User: The target is a DUF1918 domain-containing protein from Streptomyces: MTRSSMLHREHRWLGREVEDTATGRRGTLRAIAPDGDKPRPVAWLIPTGGGTEWTTDPASLANPAPLTPDTPPAS

The starting antibody Fv, numbered sequentially along each chain, is: VH: EVQLVQSGAEVKKPGSSVKVSCKASGYTFTDYSMHWVRQAPGQGLEWIGEILPEDGHTNYNQKFKDRATLTVDKSTSTAYMELSSLRSEDTAVYYCARWENYSPKVAGFDIWGQGTLVTVSS VL: DIQMTQSPSSVSASVGDRVTITCKASQGIYGGLAWYQQKPGKSPKLLIYATNKLASGVPSRFSDSGSGTDFTLTISSLQPEDFATYFCQQDFFLPDTFGGGTKVEIK

Predicted structure:
């Protein structure tokens, strides 16, 4: 068993922009993986347009953005 | 009254396909993801996949990725599961079930369809 | 896949008994644990979701406890309508996975 085989878990919102409710920020969910020697994997989020990732509790993820925007309103 | 009503039982030959429908009523169809779960006779539950009706996005259990297709028709509030290349081990009751996709809390499957028996035999 | 190990596989009990069923996840699931009741020929019925939240209409004799990987469903005083098979489920990570079930039978 390797550290990497324990480190990534598939989340239904991987690759989607989500809200981090602990901070009110939105970012793209890249992974659920360890942050250093912390005992539990965390969610890794990338700010829109790039930049420094931040981490949060995976339980704080909410409000995924649609992968394909809705078509323009017919009305 | 919230309901999920599924299509009737099917008897299929190996190598064919089946398409099971699940009509939702009593709630806003696009507020919940629709999941498909099966149960072989005398056995436990196995998750097939999910579809988000709002954008049609799907996630599949890898076991079914090459054979299962989940779709929705928002105009009729109906979800569909198609399973191809059927084998005898696909004999099971197939359920649809809803799950709230937007809550920060993880929700369970609070409403299930009645189940659709699919029997695969020669 | 996250393995959900449920025990015991069956239990014989009398009306009024306290029944305890355990479920262990192979990894932490961040509170994404649900319990279902299933009677023969019927769809599963949600009892508890998000660890410790009782579904609508479910009697208070049902409760659960646990965190991390170890979870327990308790029926405080078994009733005639509680003889059924019970499943745990993790629904936080893909694919969703279920425990093997616990059949609660009349003694």

Every structure and binding outcome here comes from computation rather than experiment.

Light Phe93, in CDR-L3, rests against target Arg9 and Ile32. What does Phe93Asn do?

Reply: Predicted affinity falls, so the starting design stays. The mutant has no reliable pose to inspect, but a small polar amide probably cannot replace the ring's nonpolar packing.

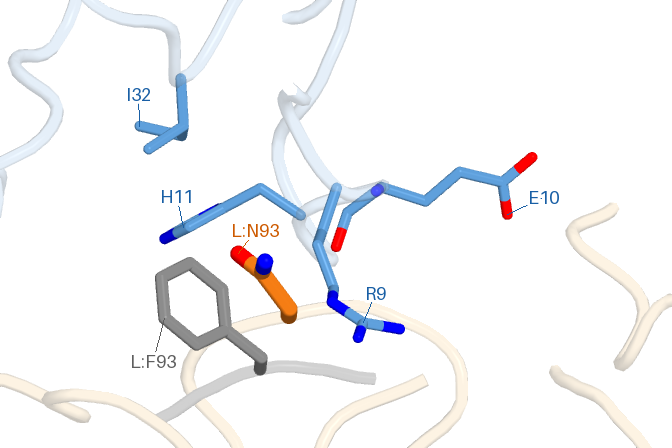
Light Phe93Asn, with the old side chain gray, the new one orange, and target Arg9, Glu10, His11 and Ile32 blue. The close-ups each come from a single predicted structure, whose polar contacts are dashed; the text counts only contacts that most of the models share.

User: Heavy Asn101, in CDR-H3, only grazes target Trp13 and Pro64. How does Asn101Phe fare?

Reply: It comes out far ahead in the prediction and becomes the best design so far. Phe101 lies against target Trp13, Arg16 and Pro64, although light Tyr30 loses target Arg40. The broad ring likely fills space that asparagine leaves open.

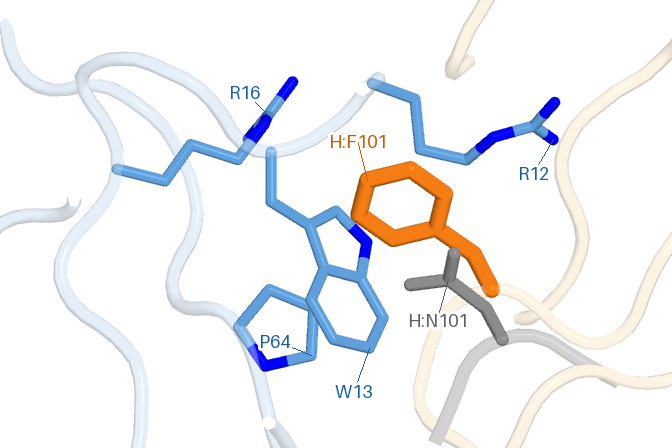
Heavy Asn101Phe with target Arg12, Trp13, Arg16 and Pro64.

User: What about heavy His57Gly, in CDR-H2, where histidine contacts target Leu67?

Reply: Predicted affinity is about the same, and histidine stays. Glycine merely brushes target Arg16, suggesting that histidine's packing contributes little.

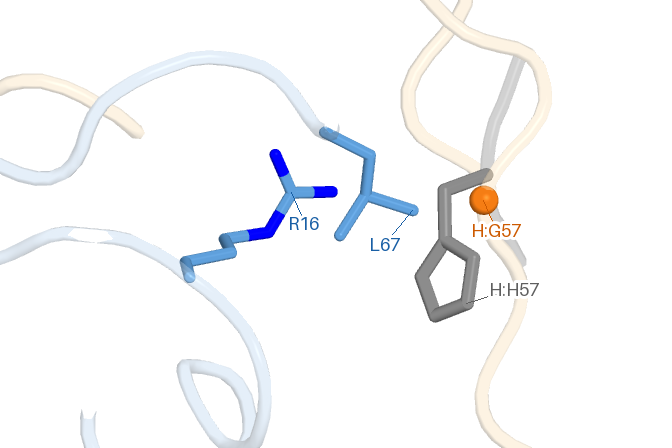
Heavy His57Gly with target Arg16 and Leu67.

User: Heavy Tyr102, in CDR-H3, leans on target Pro64. And Tyr102His?

Reply: The mutant comes out level in the prediction and is not kept. His102 contacts target Pro66 instead, and heavy Asn59 gains a hydrogen bond to the target's Arg12 backbone. One proline contact may simply substitute for another.

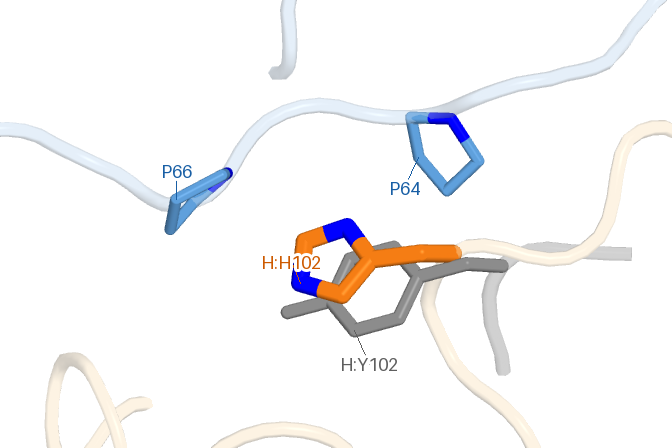
Heavy Tyr102His with target Pro64 and Pro66.

User: Heavy Asp55, in CDR-H2, forms a salt bridge with target Arg16, touches target Leu67 and hydrogen-bonds to its backbone. What follows from Asp55Ile?

Reply: Predicted affinity decreases sharply, so aspartate stays. Isoleucine still touches target Leu67, now joined by heavy Leu52, but both polar bonds disappear, as does packing by heavy Glu50, Glu54 and His57. Nonpolar contact apparently cannot replace the carboxylate that anchors this loop.

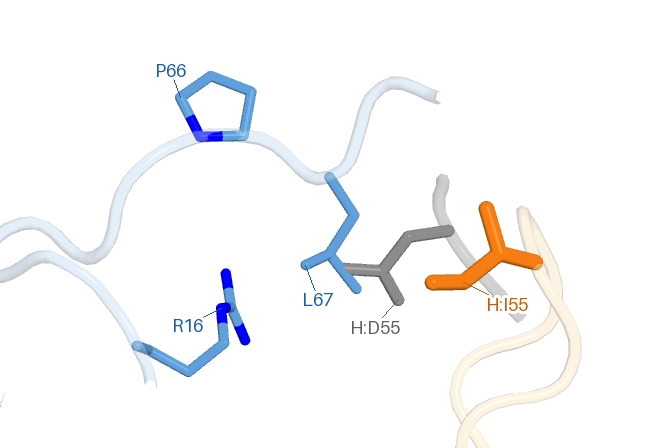
Heavy Asp55Ile with target Arg16, Pro66 and Leu67.

User: Consider heavy Tyr102Arg + Ser103Asn + Val106Ile + light Leu94Ile. In CDR-H3, Tyr102 contacts target Pro64, Ser103 grazes target Trp13 and Asn63, and Val106 has no stable partner. Light Leu94 lies along target Glu10, His11 and Arg12, with a backbone-to-backbone hydrogen bond to Glu10.

Reply: Predicted affinity rises, and all four substitutions carry forward. Heavy Arg102 and Asn103 only skim target Pro66 and Asn63 respectively, and heavy Ile106 has no lasting contact. Light Ile94 retains everything except target His11. Heavy Asn59 gains its bond to the target's Arg12 backbone, but that also appears with heavy Tyr102His without benefit, so the contacts do not readily explain the gain.

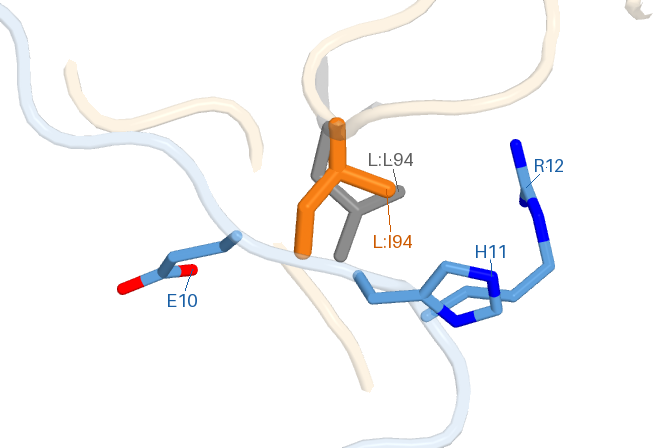
Light Leu94Ile with target Glu10, His11 and Arg12.

User: How about heavy Glu50Val + Asp55Ser + Pro104Ala + light Asp96Glu? Heavy Glu50 and light Asp96 form salt bridges with target Arg12, heavy Asp55 holds target Arg16, Pro66 and Leu67, and heavy Pro104 brushes target Leu61, Ala62 and Asn63.

Reply: This mutant comes out far behind in the prediction and is dropped. It cannot be placed on the target with confidence. Removing two acids that pair with arginines is a plausible cause, though no substitution is isolated.

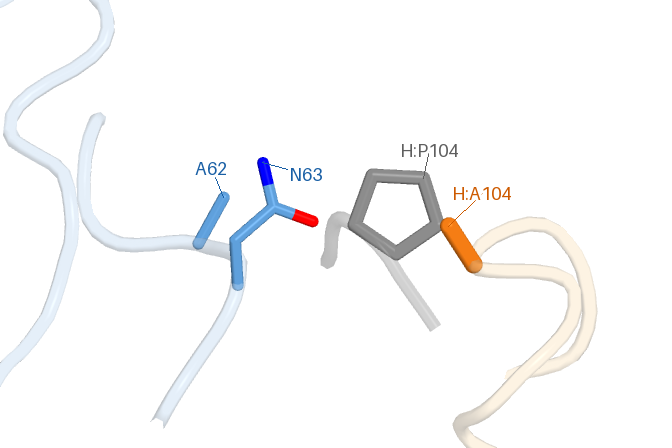
Heavy Pro104Ala, overlaid on the earlier design's pose, with target Ala62 and Asn63.

User: Heavy Asn103 scarcely reaches target Asn63. What does reverting it, Asn103Ser, do?

Reply: Predicted affinity hardly moves, and asparagine stays. Serine grazes target Ala62, heavy Phe101 loses target Arg16 and Ala65, and light Gln27 stops packing against target Arg9. Asparagine here therefore seems unnecessary for the earlier gain.

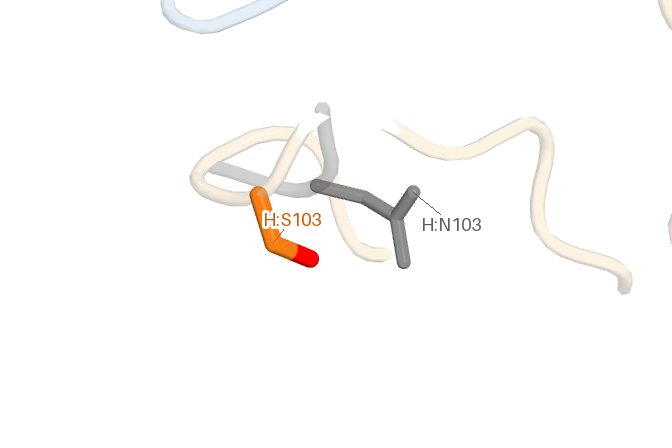
Heavy Asn103Ser, with the old binder overlaid on the new pose and no target residue near enough to draw.

User: Next is heavy His57Leu + Asn103Ile + light Asp91Glu + Phe92Gln. Heavy His57 contacts target Leu67, and heavy Asn103 skims target Asn63. In CDR-L3, Asp91 hydrogen-bonds through its backbone to target Arg12, and Phe92 covers target His11 and Pro58.

Reply: Predicted affinity falls steeply, and none is kept. The pose shifts: heavy Leu57 meets target Arg16, heavy Ile103 brushes target Ala62, and heavy Phe101 trades target Arg16 and Ala65 for Trp13 and Asn63. Light Glu91 keeps the backbone bond, while light Gln92 only grazes target His11. Losing that aromatic ring may matter, but its share cannot be separated.

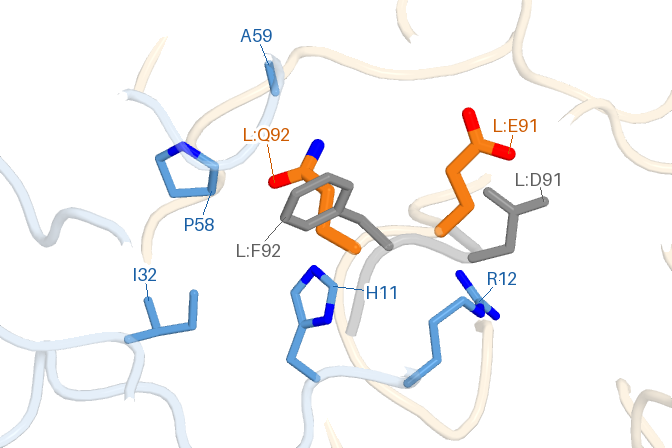
Light Phe92Gln + Asp91Glu with target His11, Arg12, Ile32, Pro58 and Ala59.

User: Light Ile94 touches target Glu10 and Arg12 and bonds to the Glu10 backbone. What about Ile94Leu?

Reply: The prediction is roughly a tie, so isoleucine remains. Leucine keeps those contacts and regains target His11, while light Gln27 loses its packing against target Arg9. Either side chain seems adequate, which points to heavy Arg102, heavy Ile106 or a combined effect for the earlier gain.

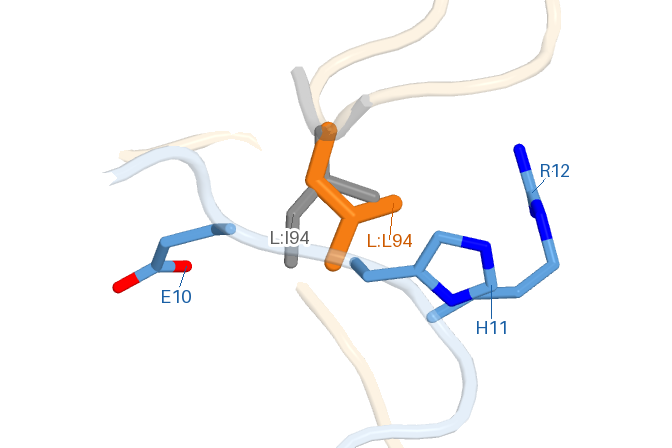
Light Ile94Leu with target Glu10, His11 and Arg12.

User: Heavy Phe101 now spans target Arg16, Pro64 and Ala65. How does Phe101Leu compare?

Reply: It comes out behind in the prediction, and phenylalanine stays. In a shifted pose, leucine contacts target Trp13 and Pro64 and makes a backbone bond with target Asn63, while light Tyr30 loses target Ala59. A flat ring probably suits this arginine and proline surface better than a branched chain.

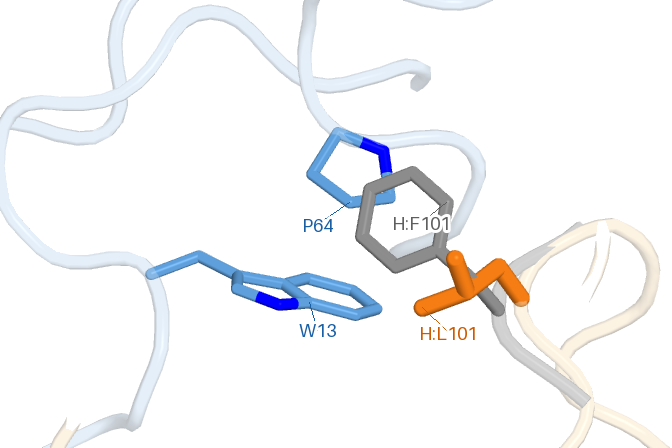
Heavy Phe101Leu with target Trp13 and Pro64, the old binder overlaid on the new pose.

User: Heavy Trp99, in CDR-H3, presses against target Arg12 and Trp13. What happens with Trp99Met?

Reply: Predicted affinity increases, making this the best design so far. Methionine contacts only target Arg12, so its contacts alone do not explain the result. A slimmer, flexible side chain may let the loop settle more comfortably.

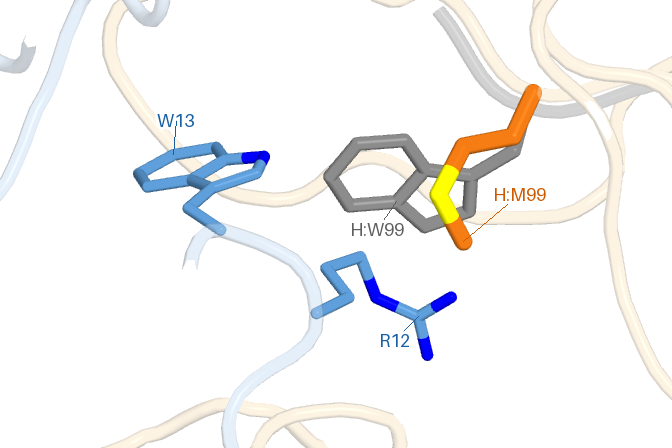
Heavy Trp99Met with target Arg12 and Trp13.

User: Take heavy His35Phe + Glu54Thr + Asp55Ser + light Asp96Tyr. Heavy His35, in CDR-H1, grazes target Arg12, and heavy Glu54 contacts target Pro66. Heavy Asp55 and light Asp96 pair with target Arg16 and Arg12 respectively.

Reply: The prediction puts it far behind, and it is set aside. No dependable pose emerges. The likely cost is losing an acidic partner for each arginine, perhaps with crowding from the added rings.

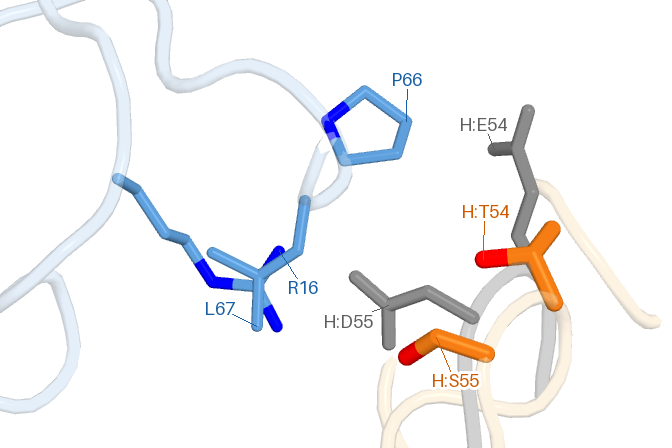
Heavy Asp55Ser + Glu54Thr, overlaid on the earlier design's pose, with target Arg16, Pro66 and Leu67.

User: And heavy Asp55Asn + Asn59Leu + Phe101Asn + light Phe92Leu? Heavy Asp55 pairs with target Arg16, heavy Asn59 bonds to the target's Arg12 backbone, and heavy Phe101 covers target Arg16 and Pro64 through Pro66. Light Phe92 contacts target His11 and Pro58.

Reply: Predicted affinity decreases greatly, so the best design so far stands. The pose is too uncertain to read. A charge, a hydrogen-bonding amide and two rings go together, and any of those losses could contribute.

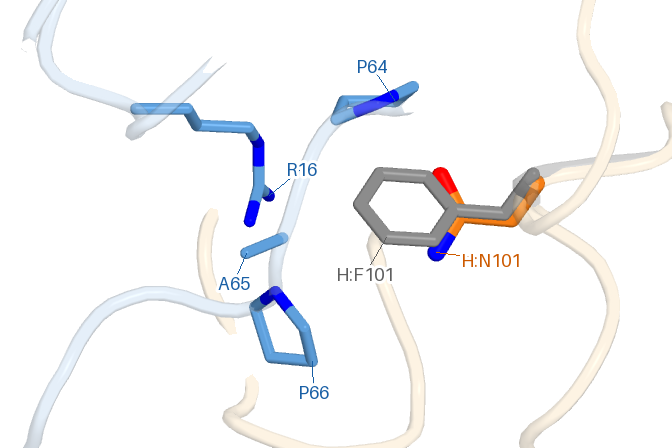
Heavy Phe101Asn, overlaid on the earlier design's pose, with target Arg16, Pro64, Ala65 and Pro66.

User: What does heavy Phe101Ile do alone, replacing the ring against target Arg16, Pro64, Ala65 and Pro66?

Reply: Predicted affinity falls, and phenylalanine is retained. Like leucine, isoleucine contacts target Trp13 and Pro64 and makes a backbone bond with target Asn63. Heavy Arg102, Lys105 and Ile106 lose target Pro66, Ala59 and Trp13 respectively, suggesting that the ring also positions its loop.

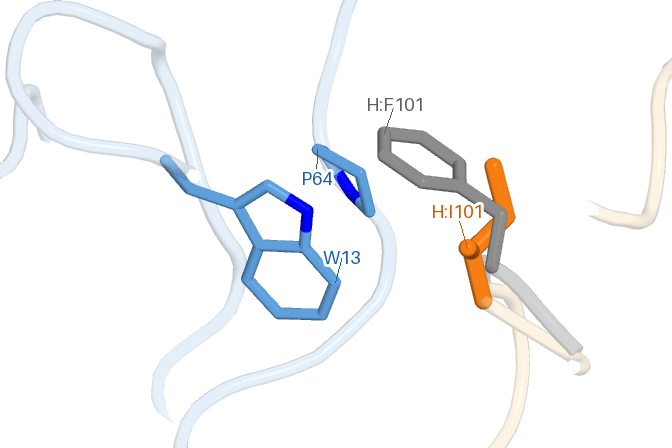
Heavy Phe101Ile with target Trp13 and Pro64, the old binder overlaid on the new pose.

User: What of heavy Arg102Thr + Ile106Phe + light Ile94Leu + Asp96Leu? Heavy Arg102 contacts target Pro66, and heavy Ile106 touches target Arg12 and Trp13. Light Ile94 lies against target Glu10 and Arg12, and light Asp96 forms a salt bridge with that arginine.

Reply: This mutant comes out behind in the prediction and is not adopted. Heavy Thr102 skims target Asn63, heavy Phe106 keeps only target Trp13, and light Leu94 adds target His11. Light Leu96 has no stable contact, and heavy Met99 and light Asp91 also release target Arg12. A loosened hold on that arginine is the likely reason, though no single substitution can be blamed.

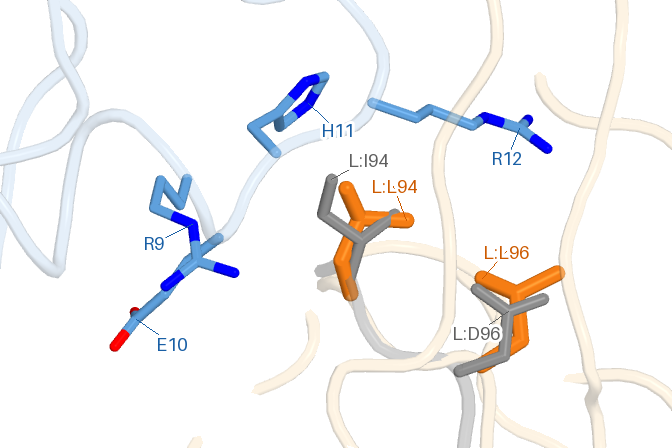
Light Ile94Leu + Asp96Leu with target Arg9, Glu10, His11 and Arg12.

User: Which design is best overall?

Reply: The one carrying heavy Trp99Met + Asn101Phe + Tyr102Arg + Ser103Asn + Val106Ile + light Leu94Ile. It comes out far ahead of the start in the prediction, with moderate confidence in its modelled interface. Its sequence is: VH: EVQLVQSGAEVKKPGSSVKVSCKASGYTFTDYSMHWVRQAPGQGLEWIGEILPEDGHTNYNQKFKDRATLTVDKSTSTAYMELSSLRSEDTAVYYCARMEFRNPKIAGFDIWGQGTLVTVSS VL: DIQMTQSPSSVSASVGDRVTITCKASQGIYGGLAWYQQKPGKSPKLLIYATNKLASGVPSRFSDSGSGTDFTLTISSLQPEDFATYFCQQDFFIPDTFGGGTKVEIK

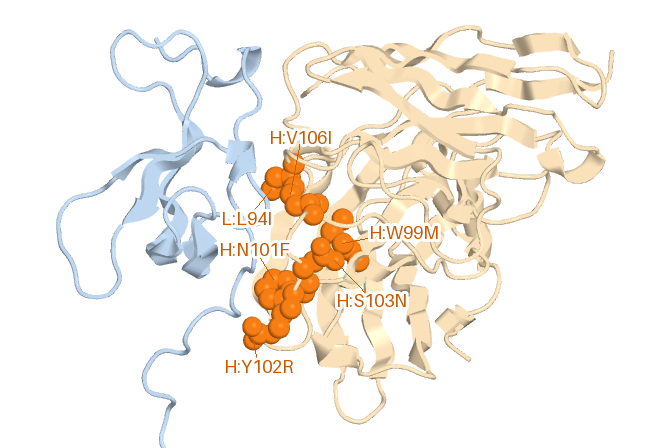
The whole final complex, with the target pale blue, the binder pale orange and side chains that differ from the start as orange spheres.

User: What does this target want from a binder?

Reply: The predictions favor acids facing its arginines, with aromatic packing nearby. Heavy Asp55 pairs with target Arg16, and replacing it with isoleucine is very costly. Heavy Glu50 and light Asp96 pair with target Arg12, though their importance is inferred only from combined substitutions.

For packing, they favor phenylalanine at heavy 101 over asparagine, leucine or isoleucine, and methionine over tryptophan at heavy 99. They also favor light Phe93 against target Arg9 and Ile32, and probably light Phe92 against target His11 and Pro58. Heavy 57, 102 and 103 and light 94 tolerate the single substitutions tried. The changes to avoid, by these predictions, are neutralizing the arginine-facing acids and trading those phenylalanines for polar or branched side chains.